# A minibinder at the surface of UPF0102 protein EPN37_09795

The starting design is a 93-residue helical minibinder that lays its third and fourth helices against UPF0102 protein EPN37_09795 from a Chitinophagaceae bacterium. All structures and binding outcomes here are in silico predictions, with nothing measured.

Target sequence: MARHNDIGKVGEEIAAKHLQDKGFKILSRNWRIEKWEVDIIAEDNEERIFVEVKTRFSEDYGNPADAVTKKKQRYLISAANLYANQNNYEGKMRFDVVCVYLEKGKKAIVEHIEEAFY

Starting binder: ESFEEKYRRAERLVDDEIDSDDDDELSEEDRRYKRRAFRRIRRALEDGDIFLAFFLANQYRLRARKLPPRARRRFERIYDLLRPLFYAELRAQ

The two are predicted to dock like this:
Amino acid sequence: MARHNDIGKVGEEIAAKHLQDKGFKILSRNWRIEKWEVDIIAEDNEERIFVEVKTRFSEDYGNPADAVTKKKQRYLISAANLYANQNNYEGKMRFDVVCVYLEKGKKAIVEHIEEAFY
Amino acid sequence: ESFEEKYRRAERLVDDEIDSDDDDELSEEDRRYKRRAFRRIRRALEDGDIFLAFFLANQYRLRARKLPPRARRRFERIYDLLRPLFYAELRAQ
Repeated sequence: MARHNDIGKVGEEIAAKHLQDKGFKILSRNWRIEKWEVDIIAEDNEERIFVEVKTRFSEDYGNPADAVTKKKQRYLISAANLYANQNNYEGKMRFDVVCVYLEKGKKAIVEHIEEAFY
Repeated sequence: ESFEEKYRRAERLVDDEIDSDDDDELSEEDRRYKRRAFRRIRRALEDGDIFLAFFLANQYRLRARKLPPRARRRFERIYDLLRPLFYAELRAQ
């Protein structure tokens, strides 16, 4: 079995490829400022897109797809505000969620939720 | 001025904008857009969520660039007022 942090890294790679295949430009991966972090920051059609990657291993079958909690939404919003200030970015900002479902011996399934909140 | 005093001033400004019907430059559609925007900011402030309030103010400010200058200035005012509250709250984290 892959360890959980290795699964997360695989999920992020798959998410990044998915975004690139859709024509998104990847600006940053694992972006950090102080205690805030964002999995992927991308750009599409003059929008800055802050992406949360959720990775699931299918042997936990039966767990419902998790919504992004209010606490996590507030966290990501704070990170986006800080990113905009650090980079003098005054354009549109948007939050997406990419869910990656991994199953041994099968092709990964990707669910991309655009504008997941706000 | 204290954080709480600035916060109340932000709430008053938002309430004044929601109650305002004096912007003759706006279509009815644009007036509804403005009221909806400020009502959403008010709800975030009522919930104590300055991070969301500031984010909303910025996003509506950017979309308001299509509006007449007086309307745009109203969004700039709330943005400018919320900005120091955002950074104060951030440092408290």

On binder helix 3, F51 and F54 meet a target helix around S78 and N81, while F55 rests on target I77, M93 and F95. Farther along, binder L62 and R65 reach the target loop containing E90. Helix 4 sets F86, Y87 and L90 against the target's N81, L82, N85 and W36.

Every mutation is in the binder. Each variant is compared with the parent sequence, meaning the best design so far.

## Helix 1 and the two contact helices

Q: K6, on helix 1, has no steady contact with the target. Does K6->A weaken or strengthen the predicted grip?

A: Neither; it is essentially unchanged, and the parent stays. A6 also makes no steady contact, as expected this far from the interface. Elsewhere, binder D49 gains a salt bridge to target R74.

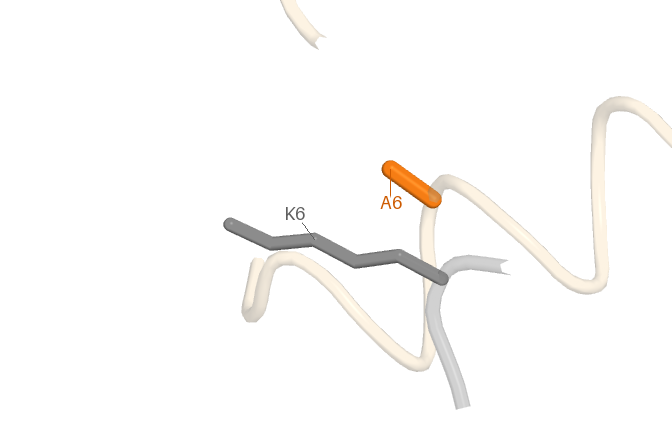
K6->A has no target residue near enough to draw; close-ups show old side chains gray, new ones orange and target residues blue. Here and below, any dashes link polar atoms that lie close in one sampled model; the text goes by what most predictions agree on, which may be fewer bonds.

Q: On helix 3, L52 leans on target Y118, and L62 on target E90 and G91. How do L52->E and L62->Y together rate for predicted binding?

A: Very harmful, most likely, and both are dropped. The variant has no reliable pose. A charge against an aromatic ring could be costly, but neither mutation is tested alone.

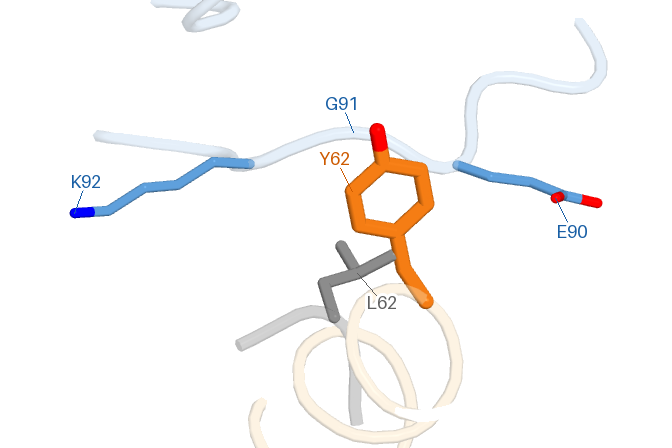
L62->Y with target E90, G91 and K92.

Q: Binder L90, on helix 4, nestles against target W36 and L82. Does L90->D raise, lower or preserve predicted binding?

A: It lowers it, so leucine stays. No dependable placement emerges. Aspartate is short and charged, probably a poor partner for two hydrophobic side chains.

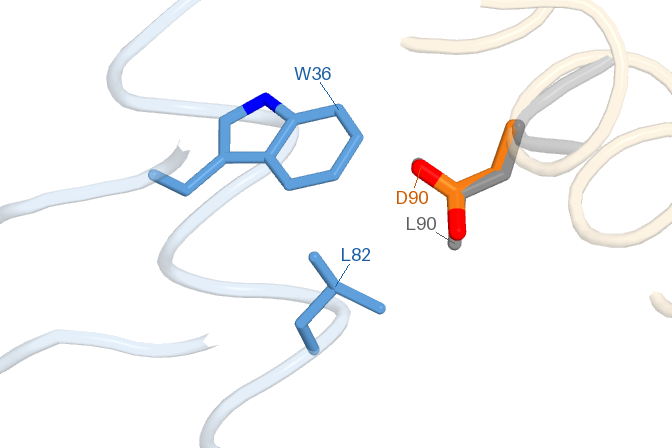
L90->D, overlaid on the parent's pose, with target W36 and L82.

Q: Q59, on helix 3, touches target M93 and hydrogen-bonds to its backbone. Is the Q59->M variant predicted to bind more tightly than the parent sequence?

A: No; modelled binding is weaker, and Q59 stays. The pose becomes uncertain. Methionine is similar in size but lacks the amide, which may matter beside a strand's exposed polar backbone.

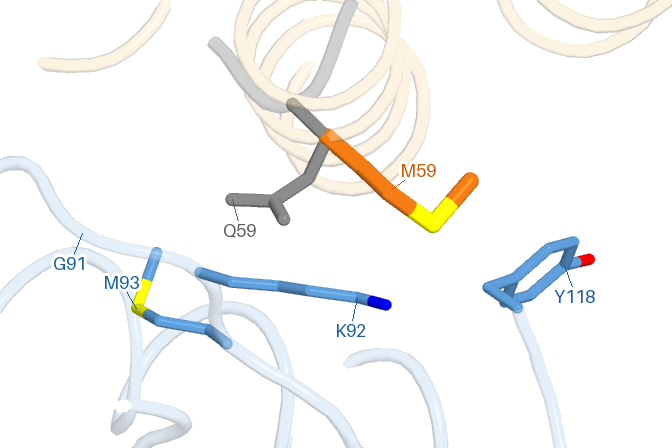
Q59->M with target G91, K92, M93 and Y118.

Q: R61, on helix 3, only grazes target E90. Does R61->A weaken or strengthen the computed grip?

A: It weakens it, and arginine is kept. The variant finds no convincing pose. So light a contact hardly explains this, though a positive charge near E90 may help.

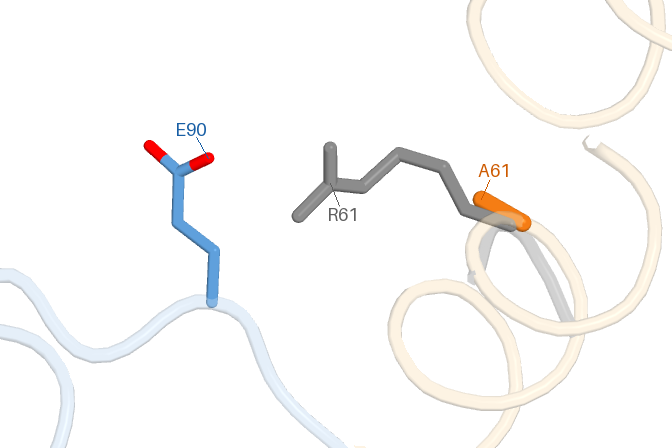
R61->A with target E90.

Q: F86, on helix 4, lies against target N81 and L82. How does F86->S rate for predicted binding?

A: Beneficial, most likely, and this variant becomes the parent sequence. S86 just brushes N81. Meanwhile, binder N58 gains a hydrogen bond to the backbone of target G91, and R61 gains both a backbone hydrogen bond and a salt bridge with target E90. Removing the ring may let the binder settle closer to that loop.

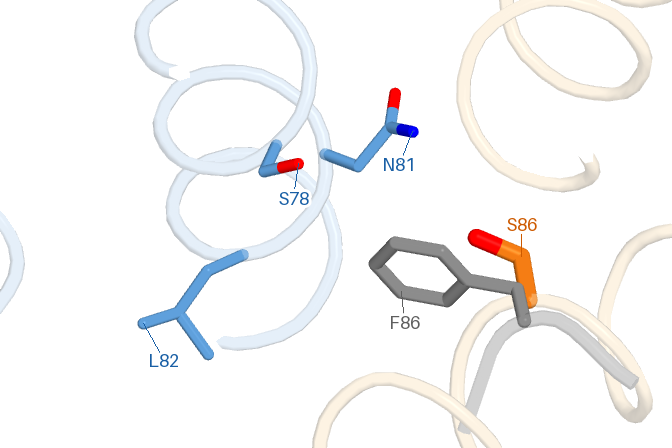
F86->S with target S78, N81 and L82.

## The target's E90 loop and its surroundings

Q: Consider R61->E, now that R61 holds target E90 by a salt bridge and a backbone hydrogen bond. Does it raise, lower or preserve predicted binding?

A: It lowers it sharply and is discarded. No trustworthy pose remains. Glutamate cannot donate the hydrogen bond and probably repels E90, which fits a larger loss than with alanine.

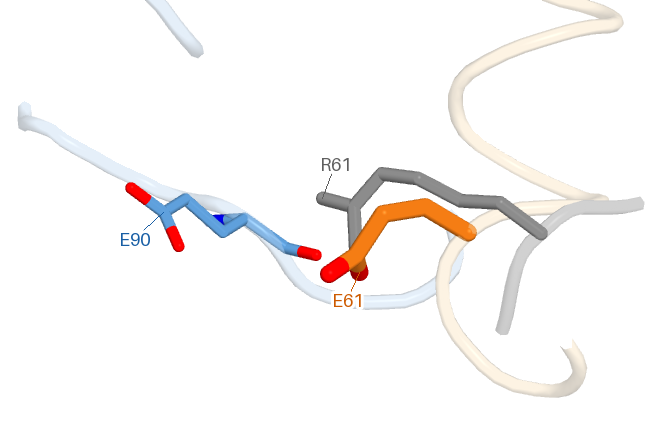
R61->E with target E90.

Q: L62 now rests on target G91 and K92, while binder A92, on helix 4, has no steady contact. With L62->W and A92->R, is the variant predicted to bind more tightly?

A: Yes, and both mutations pass into the parent sequence. W62 covers the same two residues, and R92 makes no lasting contact. Binder Q59 stops packing against target M93, and R61 loses its salt bridge. The broad ring may cover the loop better, but the credit belongs to the pair.

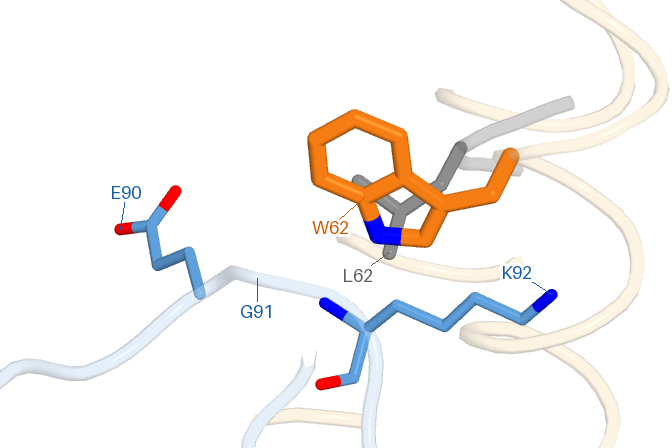
L62->W with target E90, G91 and K92.

Q: R83, on helix 4, lies against target E90 and forms a salt bridge with it. Does R83->A weaken or strengthen the modelled grip?

A: It weakens it greatly, so R83 stays. Alanine makes no steady contact, and binder S86 loses a hydrogen bond it has been making to target N81. The charge pair appears to anchor helix 4.

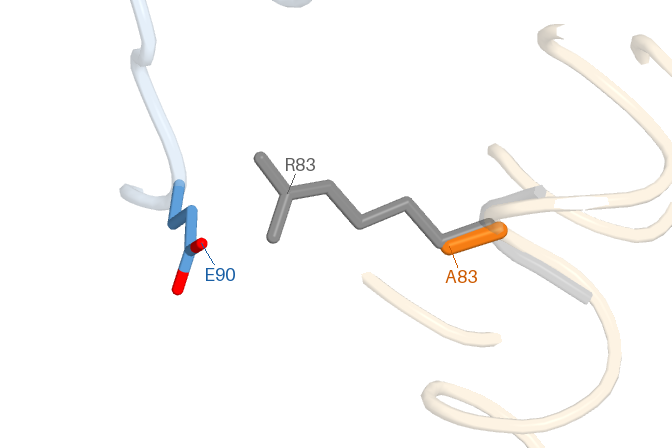
R83->A with target E90.

Q: L52 touches target Y118, and Q59 bonds to the backbone of target M93. How do L52->Y and Q59->D rate for predicted binding?

A: Harmful, most likely, and neither is kept. Y52 reaches target R74, I77 and Y118, and both it and binder R40 hydrogen-bond to the Y118 backbone. However, D59 gives up the M93 bond and sits near the negative target E115, while binder R63 approaches the positive target K92. These like charges may outweigh the added contacts.

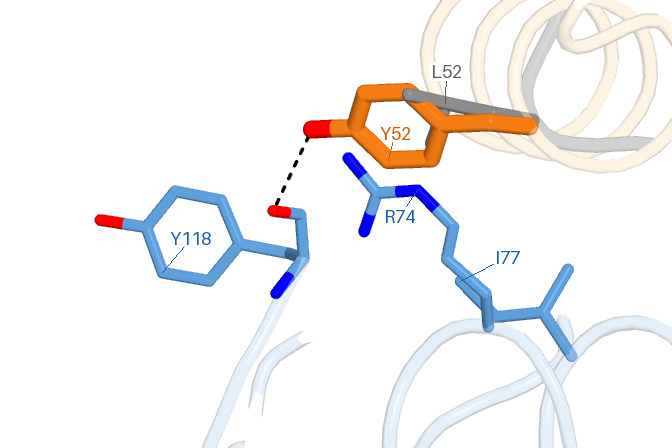
L52->Y with target R74, I77 and Y118.

## Around the target's N81 helix

Q: F51, on helix 3, touches target S78 and bonds to target N81 through its own backbone. Does F51->Q raise, lower or preserve predicted binding?

A: It raises it, and Q51 joins the parent sequence. Glutamine keeps both contacts and adds a side-chain hydrogen bond to N81, while binder S86 loses its own. An amide seems to suit this polar patch better than a phenyl ring.

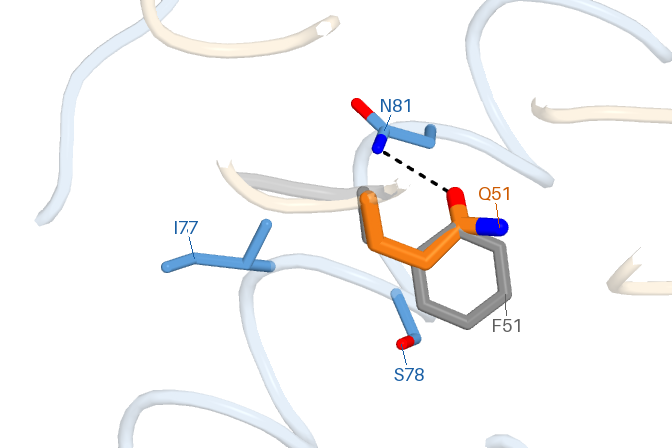
F51->Q with target I77, S78 and N81.

Q: Q51 touches target S78 and bonds twice to target N81, against which binder F54 also packs. Is the variant with Q51->H and F54->Q predicted to bind more tightly?

A: No; computed binding is far weaker, and the parent stands. H51 keeps the S78 contact and backbone bond but lacks the side-chain bond, and Q54 hardly reaches N81. Binder S86 regains its bond to N81, apparently too little to compensate. Either mutation could be responsible.

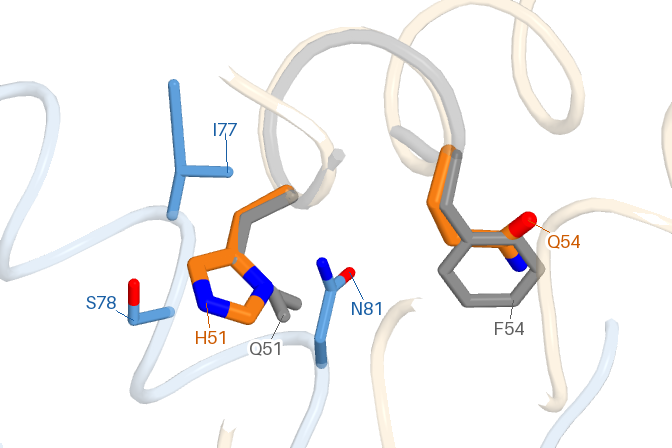
Q51->H and F54->Q with target I77, S78 and N81.

Q: R83 still forms its salt bridge with target E90. Does R83->I weaken or strengthen the predicted grip?

A: It weakens it severely and is dropped. I83 has no steady contact. Binder Q59 and W62 lose hydrogen bonds to the backbones of target M93 and E90, and binder L90 leaves target N81. Together with alanine, this suggests that arginine's charge and reach are what count.

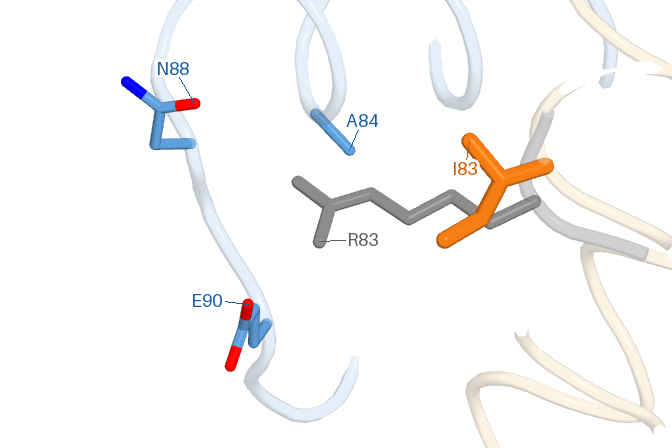
R83->I with target A84, N88 and E90.

Q: Binder L90 now fits among target W36, S78, N81 and L82. How does L90->W rate for predicted binding?

A: Harmful, most likely, so leucine remains. W90 keeps only W36 and L82. The ring is hydrophobic but probably too bulky to sit as leucine does.

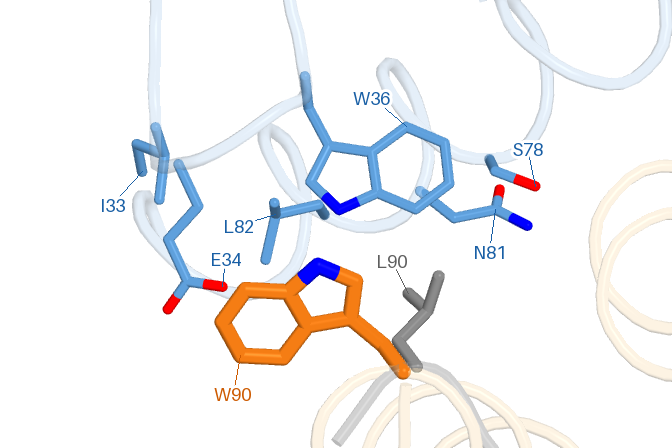
L90->W with target I33, E34, W36, S78, N81 and L82.

## Along helix 3 and its neighbors

Q: F54 rests on target N81, while W62 covers target E90, G91 and K92 and bonds to the E90 backbone. Do F54->L and W62->R raise, lower or preserve predicted binding?

A: They roughly preserve it, and the parent is retained. L54 still meets N81, and R62 keeps the backbone bond and the packing on G91 and K92. Binder Q59 loses its bond to target M93, so that bond is not always essential. The replacements seem to do much the same jobs as the rings.

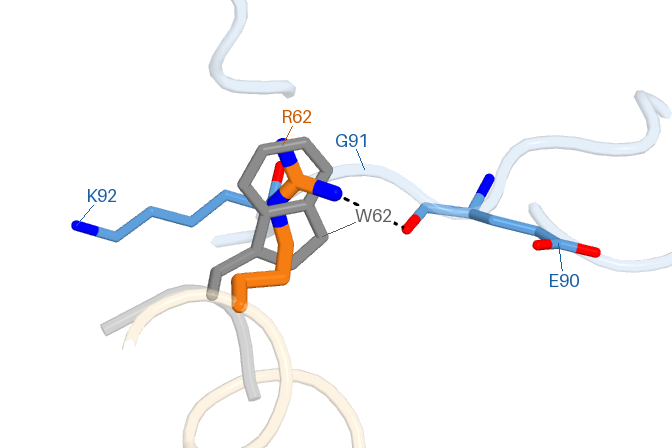
W62->R with target E90, G91 and K92.

Q: R61 bonds to the backbone of target E90, and binder L90 touches target W36, S78, N81 and L82. With R61->K and L90->M, is the variant predicted to bind more tightly?

A: No; modelled binding is much weaker, and both are dropped. K61 trades the backbone bond for a salt bridge, and M90 loses W36. Binder W62 also loses its E90 bond and its contact with target G91. Charge and hydrophobicity alone seem insufficient without the right shapes, though the two effects cannot be separated.

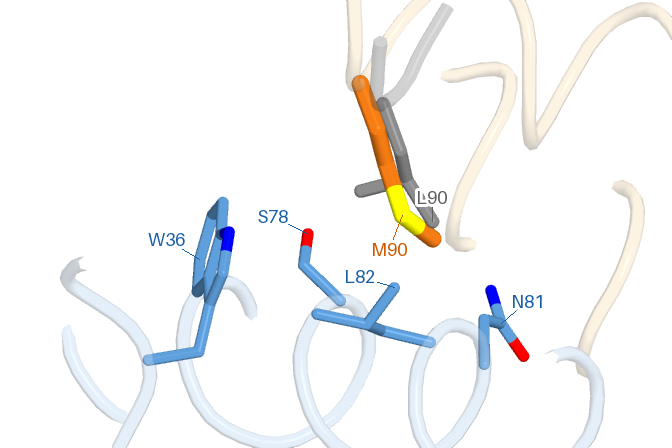
L90->M with target W36, S78, N81 and L82.

Q: R40, on helix 2, only skims target Y118. Does R40->K weaken or strengthen the predicted grip?

A: Neither; it is essentially unchanged, and R40 stays. K40 makes no steady contact, so the original touch probably contributes little.

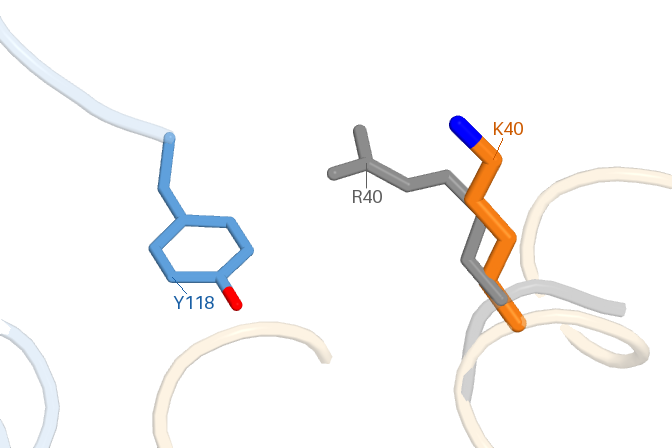
R40->K with target Y118.

## What this target wants from a binder

The best design carries F51->Q, L62->W, F86->S and A92->R. It is predicted to bind far better than the start, with a confidently modelled interface.

Final binder: ESFEEKYRRAERLVDDEIDSDDDDELSEEDRRYKRRAFRRIRRALEDGDIQLAFFLANQYRWRARKLPPRARRRFERIYDLLRPLSYAELRRQ

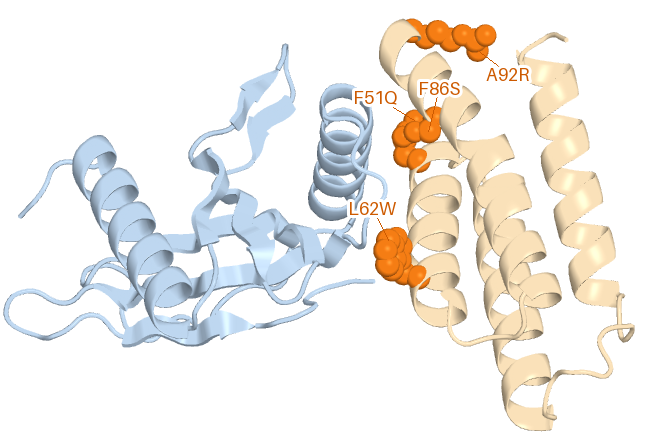
The whole final complex, with the target pale blue, the binder pale orange and side chains that differ from the start as orange spheres.

At the target's E90 loop, the predictions favor arginine at binder positions 83 and 61, one for the salt bridge and the other for a backbone hydrogen bond. Position 62 suits a large side chain that both covers the loop and bonds to it, such as tryptophan or arginine, though each is tested only in a pair. Binder N58 and Q59 add bonds to the backbones of target G91 and M93.

Around target N81, they favor glutamine at binder position 51, a small serine at 86, and hydrophobic packing from phenylalanine, or perhaps leucine, at 54. Leucine is preferred at binder position 90, against target W36 and L82. Binder F55, never mutated, lies on target I77, M93, F95 and Y118, with binder L52 also touching Y118.

The predictions argue against removing either arginine that faces E90, against extra bulk at binder position 90, and against acidic residues at 61 and 90, and possibly at 52 and 59.